Our target is an RNase HI family protein from a Nitrososphaeria archaeon. The site is a pair of helices and their neighboring loops, where hydrophobic side chains sit among charged ones.

Here is the target sequence: MQTNHGTQELSEVEIYVDGASRGNPGPAGIGVVLKFDSKTICFKKFIGNKTNNEAEYLALLEGLKLAIGINAKKVKVFSDSELIIKQLKGEFSVKETRLSKLYSKVKELERLLNIEYFYIPRESNKLADELANEAIDEGR

And here is our starting binder, a nanobody: EVQLVESGGGLVQTGDSLRLSCAASGSILADMLTAWFRQAPGKQRELVARVDNLRSDVYADFAKVRFTISRDTAKQTVYLQMSSLRPEDTAVYYCAVFRDWTLYWGQGTQVTVSS

The two are predicted to dock like this:
């Protein structure tokens, strides 16, 4: 059998995500670090006025979109937000309407990717944190 | 608005091949991700394969060797070529497009593989 599958499929991609907000809500930014095949790609974006938790979810959504764009099959997500990690693992409910909408978008992306979620301490997420804060400083 | 219509399903025997087609009524834009999913009775809908126009294809493990996703941009059609079909491939097959953080679905086409 001859396959027409590309050999460029990435078996595993790690993404580190962080959202930052200057106020709750306030000027907000996201940072994303993708790691795969000894490469690192950094992404940052100013996202306007958002709460801390909105920024955390938006960072994840952008990270997952980037992972899809590089043909990732399996994604390991690292976040220093224990809340969003527990919500995404089904351990906590999502009650706030705006957060619930973002959560649902992540659940749609889970249909396209095999995603595993990991909580990490903030000191282990420094680059994503720096990117998020740079995005706020540059977007103001 | 994108509308998706799947066709090409049917009853086949173990070992047969079958090609599914998905026609878009609007346009499958060059940068839109398209996918095939399937749903067997009593199971959740699962990804079979996905493609965007600029990137390589991604396949579920069960599909990687036996199935091929492709696009014909001129006809605005996405295909799923299935070979060496098995009874466990029996399912409703859905075409999907990912846009604005949401998957949009066709009506589905039934594939039944007899022993």
């Amino acid at each position: 059998m001859q396959t027409n599958h590309g050999t460029q499929e990435l078996s595993e991609v790690e993404i580190y995500v962080d959202g930052a907000s200057r106020g709750n809500p306030g000027p907000a930014g996201i940072g994303v670090v993708l790691k795969f095949d000894s490469k690192t790609i950094c992404f940052k974006k100013f996202i306007g006025n958002k709460t801390n938790n909105e920024a955390e979810y938006l960072a994840l959504l952008e990270g997952l979109k980037l992972a899809i764009g590089i043909n990732a099959k399996k994604v390991k997500v690292f976040s220093d937000s224990e809340l969003i990690i527990k919500q995404l693992k089904g351990e906590f409910s999502v009650k706030e309407t705006r957060l619930s909408k973002l959560y649902s978008k992540v659940k749609e992306l889970e249909r396209l990717l095999n995603i595993e979620y990991f909580y990490i301490p903030r000191e282990s997420n420094k680059l994503a944190d720096e990117l998020a804060n740079e995005a706020i400083d540059e977007g103001r | 608005e994108v509308q998706l219509v799947e066709s090409g399903g049917g009853l086949v025997q173990t070992g047969d091949s079958l090609r599914l087609s998905c026609a878009a009524s609007g346009s499958i834009l060059a940068d839109m991700l398209t996918a095939w999913f399937r749903q067997a009775p009593g199971k959740q809908r699962e990804l079979v394969a996905r493609v965007d126009n600029l990137r390589s294809d991604v396949y579920a493990d069960f599909a990687k060797v036996r199935f091929t996703i492709s696009r014909d941009t001129a006809k605005q059609t996405v295909y799923l070529q299935m070979s060496s079909l098995r009874p466990e491939d029996t399912a409703v097959y859905y075409c999907a497009v990912f846009r604005d953080w949401t998957l949009y679905w066709g009506q589905g086409t039934q594939v039944t593989v007899s022993s």

Residues are numbered sequentially along each chain, without an antibody numbering scheme. Every structure and verdict here comes from computation; nothing is measured. In each round we mutate the best binder so far, the working design, and compare the result against it.

## Round 1: R50H

We begin in CDR2 with R50H. The binder's Arg50 lies against target Leu112 and hydrogen-bonds to the backbone of Ala72 and Leu112. Computationally, the binder carrying R50H compares very unfavorably with the working design. It has no reliable pose, perhaps because histidine is too short to reach those backbone carbonyls.

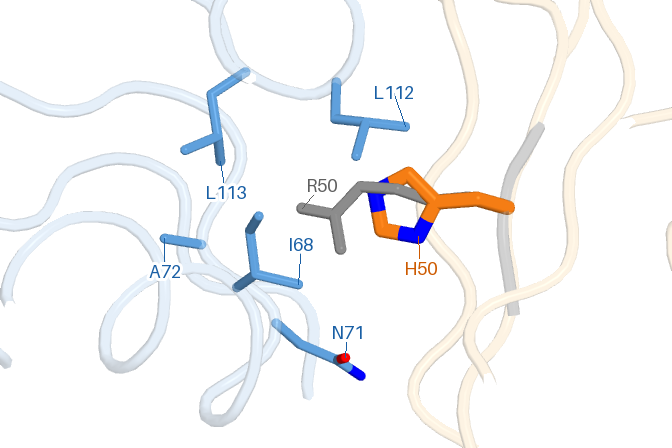
R50H is overlaid on the earlier pose, with the old side chain gray, the new one orange, and target residues, including Ala72 and Leu112, blue. The close-ups each come from a single predicted structure, whose polar contacts are dashed; the text goes by what most predictions agree on, which may be fewer bonds.

## Round 2: Y59S

The binder's Tyr59 hydrogen-bonds through its backbone to target Lys73. Taken on its own, Y59S appears to disfavor predicted binding. The variant cannot be placed with confidence. Serine has the same backbone, so the ring may contribute something of its own.

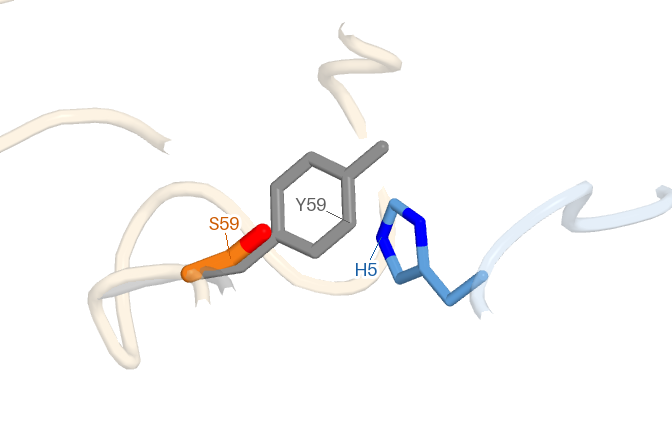
Y59S is overlaid on the earlier pose beside target His5.

## Round 3: L103Y

Over in CDR3, the binder's Leu103 rests against target Arg111 and Leu112. Probably, L103Y leaves the binder holding the target far less tightly, according to the model. No dependable pose emerges; a longer, flat ring may not fit where leucine does.

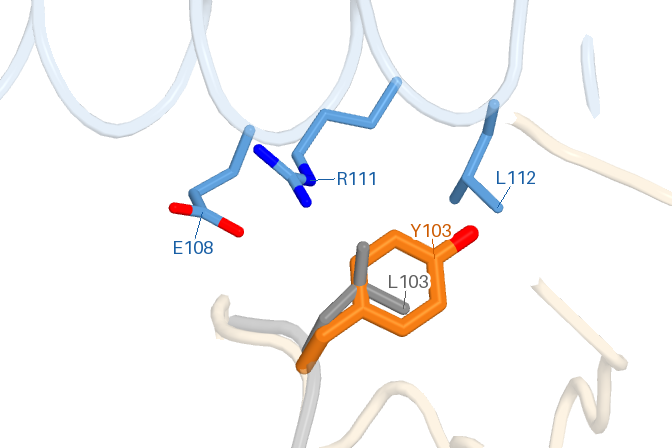
L103Y is overlaid on the earlier pose near target Glu108, Arg111 and Leu112.

## Round 4: R50Y/Y59H

R50Y/Y59H replaces both the arginine that reaches target Ala72 and Leu112 and the tyrosine bonded to target Lys73. The pair probably impairs modelled binding, and severely. We have no trustworthy pose and cannot divide the blame, though losing the arginine could be enough, as round 1 suggests.

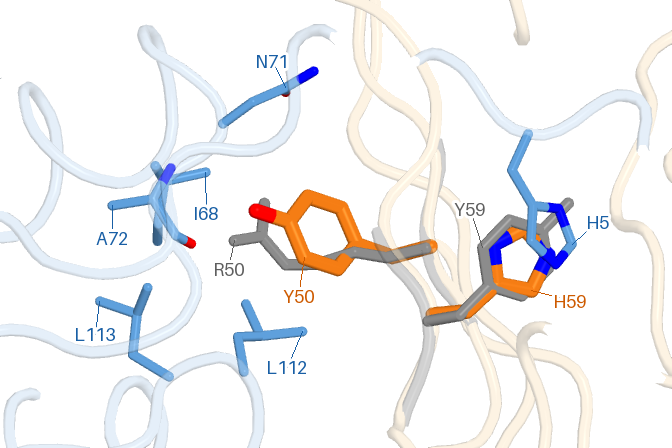
R50Y/Y59H is overlaid on the earlier pose near target His5, Ala72 and Leu112.

## Round 5: S56N

The binder's Ser56, in CDR2, bonds through its backbone to target Asn71. Looking at S56N, the predicted binding verdict is favorable, and it joins the working design.

Asn56 hydrogen-bonds to target Thr7 and nestles against Thr7 and Asn71. The binder's Asp57 takes over the backbone bond to Asn71, while its Arg55 lets go of target Gly69. The longer amide plausibly suits these polar loops by bridging them.

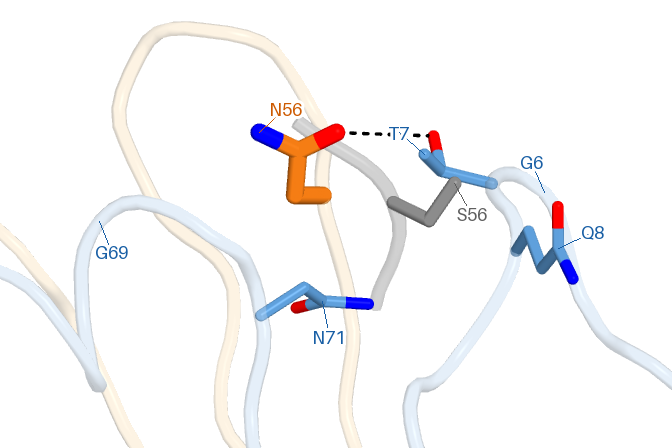
S56N is shown with target Thr7, Gly69 and Asn71.

## Round 6: N56L

Now N56L swaps that asparagine, which touches target Thr7 and Asn71, for a similarly sized hydrocarbon. It likely disfavors complex formation, by a large predicted margin. The pose becomes uncertain. Serine and asparagine both fare better, which suggests that polarity matters here.

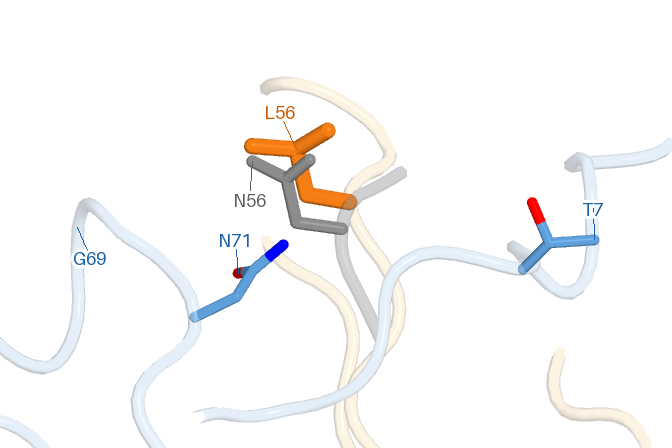
N56L is shown with target Thr7, Gly69 and Asn71.

## Round 7: F98L

The binder's Phe98, in CDR3, sits against target Leu109 and Leu112. Computationally, the binder carrying F98L compares very favorably with the working design, so we keep it.

Leu98 touches only target Leu112, but look at its neighbors. The binder's Trp101 trades target Leu61 and Lys105 for Ile68, and its Thr102 gains a hydrogen bond to Lys105. A smaller hydrophobic side chain may let the loop settle better against the helices.

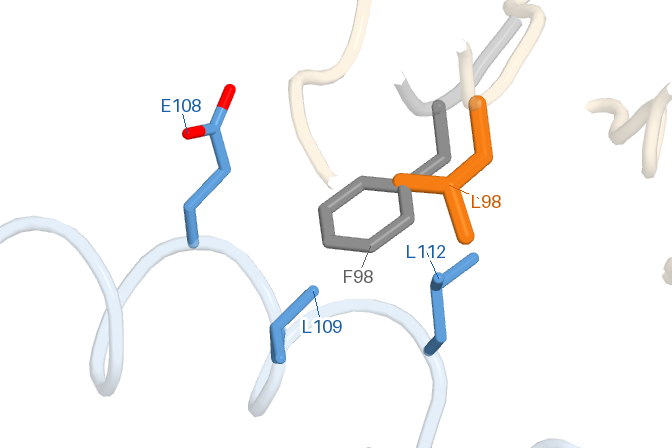
F98L is shown with target Glu108, Leu109 and Leu112.

## Round 8: A35L/L103Y

The binder's Ala35, in CDR1, just grazes target Leu112. Its Leu103 now contacts target Glu108, Arg111 and Leu112, with a backbone bond to Glu108. Taken as a pair, A35L/L103Y appears to disfavor predicted binding strongly. There is no reliable pose to inspect. L103Y is already costly alone, so we learn little about A35L.

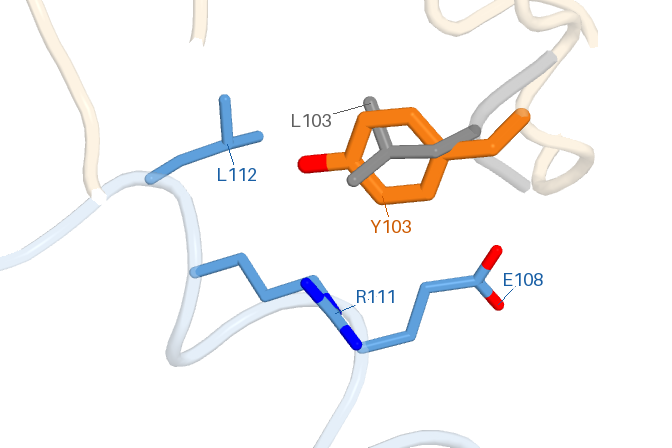
L103Y is overlaid on the earlier pose beside target Glu108, Arg111 and Leu112.

## Round 9: L103P

Next, proline replaces that same leucine, against target Glu108, Arg111 and Leu112. Probably, L103P leaves the modelled binder attached much less tightly. Its placement is unresolved, but proline lacks a backbone NH and restricts the chain, so it may cost both the Glu108 bond and the packing.

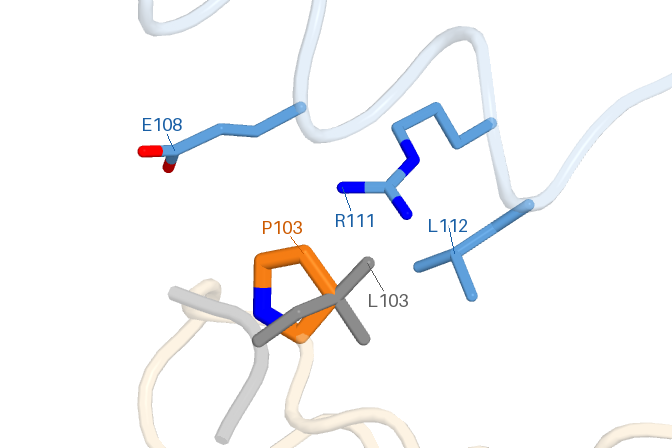
L103P is shown with target Glu108, Arg111 and Leu112.

## Round 10: L33P

The binder's Leu33, in CDR1, also leans on target Leu112. L33P probably impairs binding, and the computed loss is large.

Pro33 makes no steady contact with the target. Elsewhere, the binder's Trp101 slips from target Ile68 back to Leu61 and Lys105, and hydrogen bonds to target Gly6 and Lys105 disappear. Leu33 may therefore both cover Leu112 and support the neighboring loops.

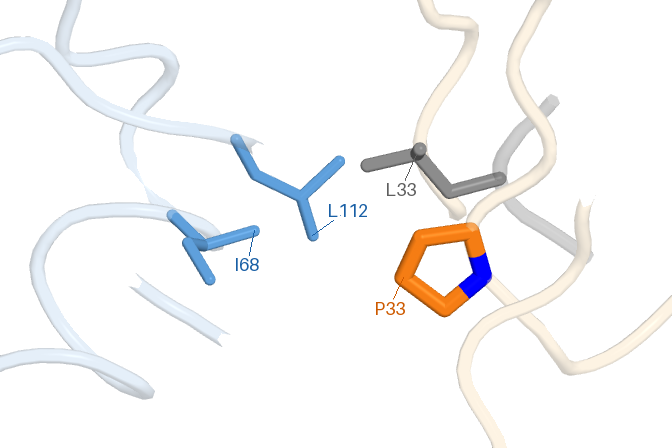
L33P is shown with target Ile68 and Leu112.

## Round 11: A35W

We return to the binder's Ala35 and its glancing contact with target Leu112. Looking at A35W, the predicted verdict is strongly unfavorable. No clear pose emerges; presumably there is too little room for an indole ring.

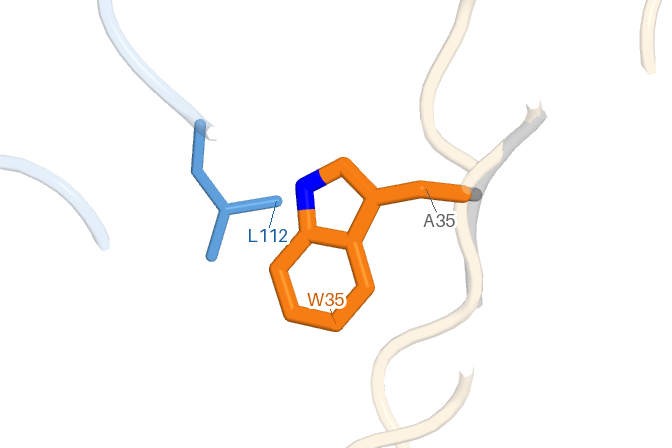
A35W is overlaid on the earlier pose beside target Leu112.

## Round 12: Y59W

By now the binder's Tyr59 touches target Asn4 and His5 and hydrogen-bonds to the Asn4 backbone, besides bonding to Lys73. Y59W likely disfavors complex formation, heavily so in the prediction.

Trp59 keeps only its backbone bond to target Lys73. Tyrosine's ring and hydroxyl seem to suit the target's N-terminal stretch in a way that neither tryptophan nor serine reproduces.

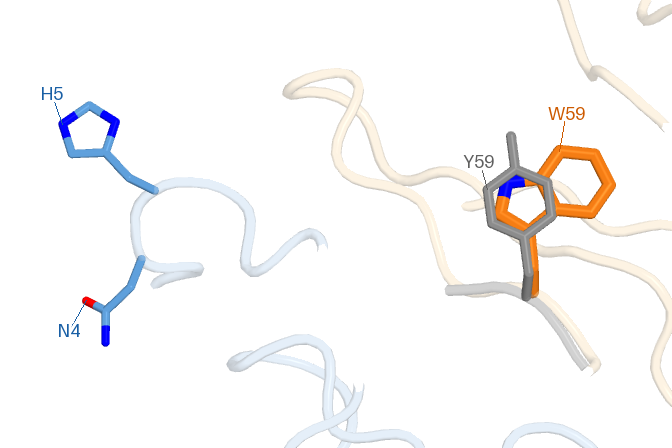
Y59W is shown with target Asn4 and His5.

## Round 13: N56K/L98D

Here we change the binder's Asn56, now touching just target Asn71, and its Leu98, on target Leu112. Computationally, the binder carrying N56K/L98D compares very poorly with the working design. Its pose is unsettled. Putting a carboxylate against leucine is a plausible cost, but we cannot separate it from the lysine's effect.

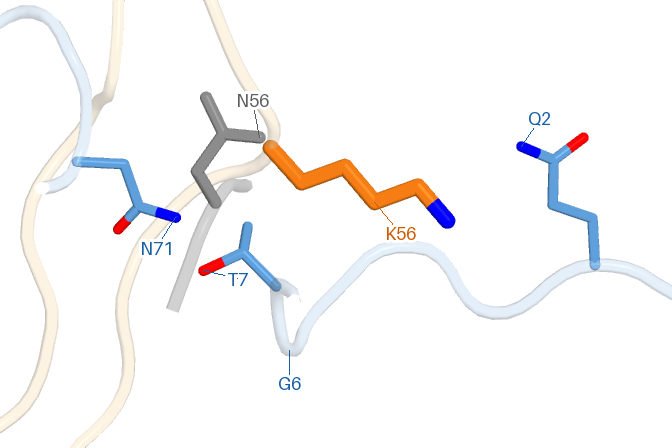
N56K is shown with target Gln2, Gly6, Thr7 and Asn71.

## Round 14: D57T/T102H

The binder's Asp57, in CDR2, hydrogen-bonds to the backbone of target Gly6 and, through its own backbone, to target Asn71. In CDR3, Thr102 bonds to target Lys105. Taken together, D57T/T102H appears to favor predicted binding, and both mutations enter the working design.

Thr57 keeps only the Asn71 bond, while His102 switches to target Glu108, lying against it and hydrogen-bonding to it. An imidazole is a reasonable partner for a carboxylate, but either mutation could be behind the gain.

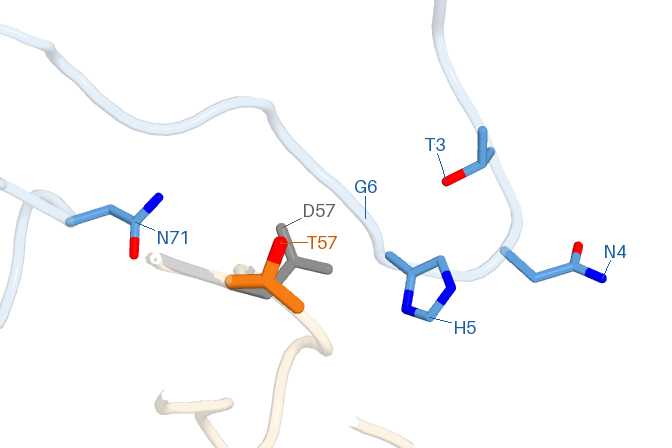
D57T is shown with target Asn4, His5, Gly6 and Asn71.

## Round 15: V58L

The binder's Val58, in CDR2, touches target Asn71 and Lys73. Probably, V58L leaves predicted binding about as tight, and valine stays. Leu58 contacts only Lys73, which hints at some tolerance for aliphatic shape here.

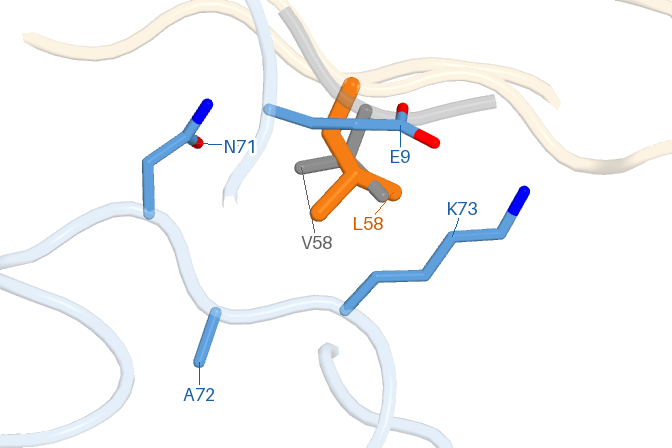
V58L is shown with target Glu9, Asn71, Ala72 and Lys73.

## What this target wants

The best design carries S56N/D57T/F98L/T102H. It is predicted to bind far better than the starting nanobody, with a confidently modelled interface.

Here is its sequence: EVQLVESGGGLVQTGDSLRLSCAASGSILADMLTAWFRQAPGKQRELVARVDNLRNTVYADFAKVRFTISRDTAKQTVYLQMSSLRPEDTAVYYCAVLRDWHLYWGQGTQVTVSS

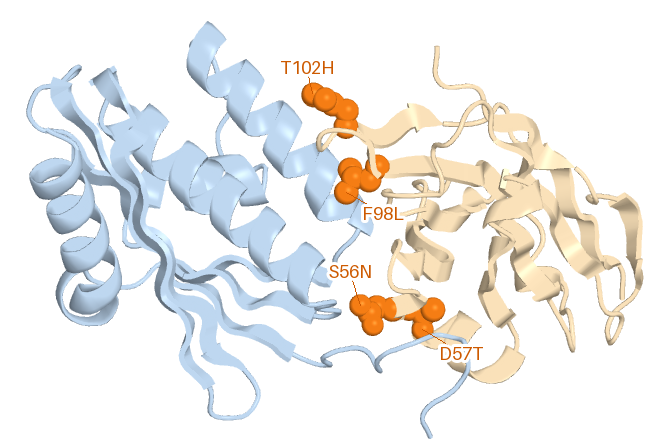
The final complex shows the target in pale blue, the binder in pale orange, and the side chains changed by S56N/D57T/F98L/T102H as orange spheres.

So what do the predictions favor? First, a snug hydrophobic surround for target Leu112, built from the binder's leucines at 33, 98 and 103, alongside framework Phe37 and Leu47. Leucine beats the aromatics tried at 98 and 103, and position 35 seems best kept small.

Second, they favor polar partners for the target's loops: binder Arg50 reaching the backbone of target Ala72, as well as that of Leu112, asparagine at 56 beside target Asn71, and tyrosine at 59, whose backbone bonds to target Glu9 and Lys73. The binder's Thr57 and His102 are favored as a pair, and position 58 accepts valine or leucine.

The final model also rests binder Trp101 on the helices and forms salt bridges from binder Asp61 to target Lys73 and from binder Lys64 to target Glu9, though no round tests these positions.

Finally, the predictions argue against proline at binder positions 33 or 103, bulk at 35, leucine at 56, and trading Arg50 or Tyr59 for the alternatives tried. Charge at 98 looks risky too, although that evidence comes only from a double mutation.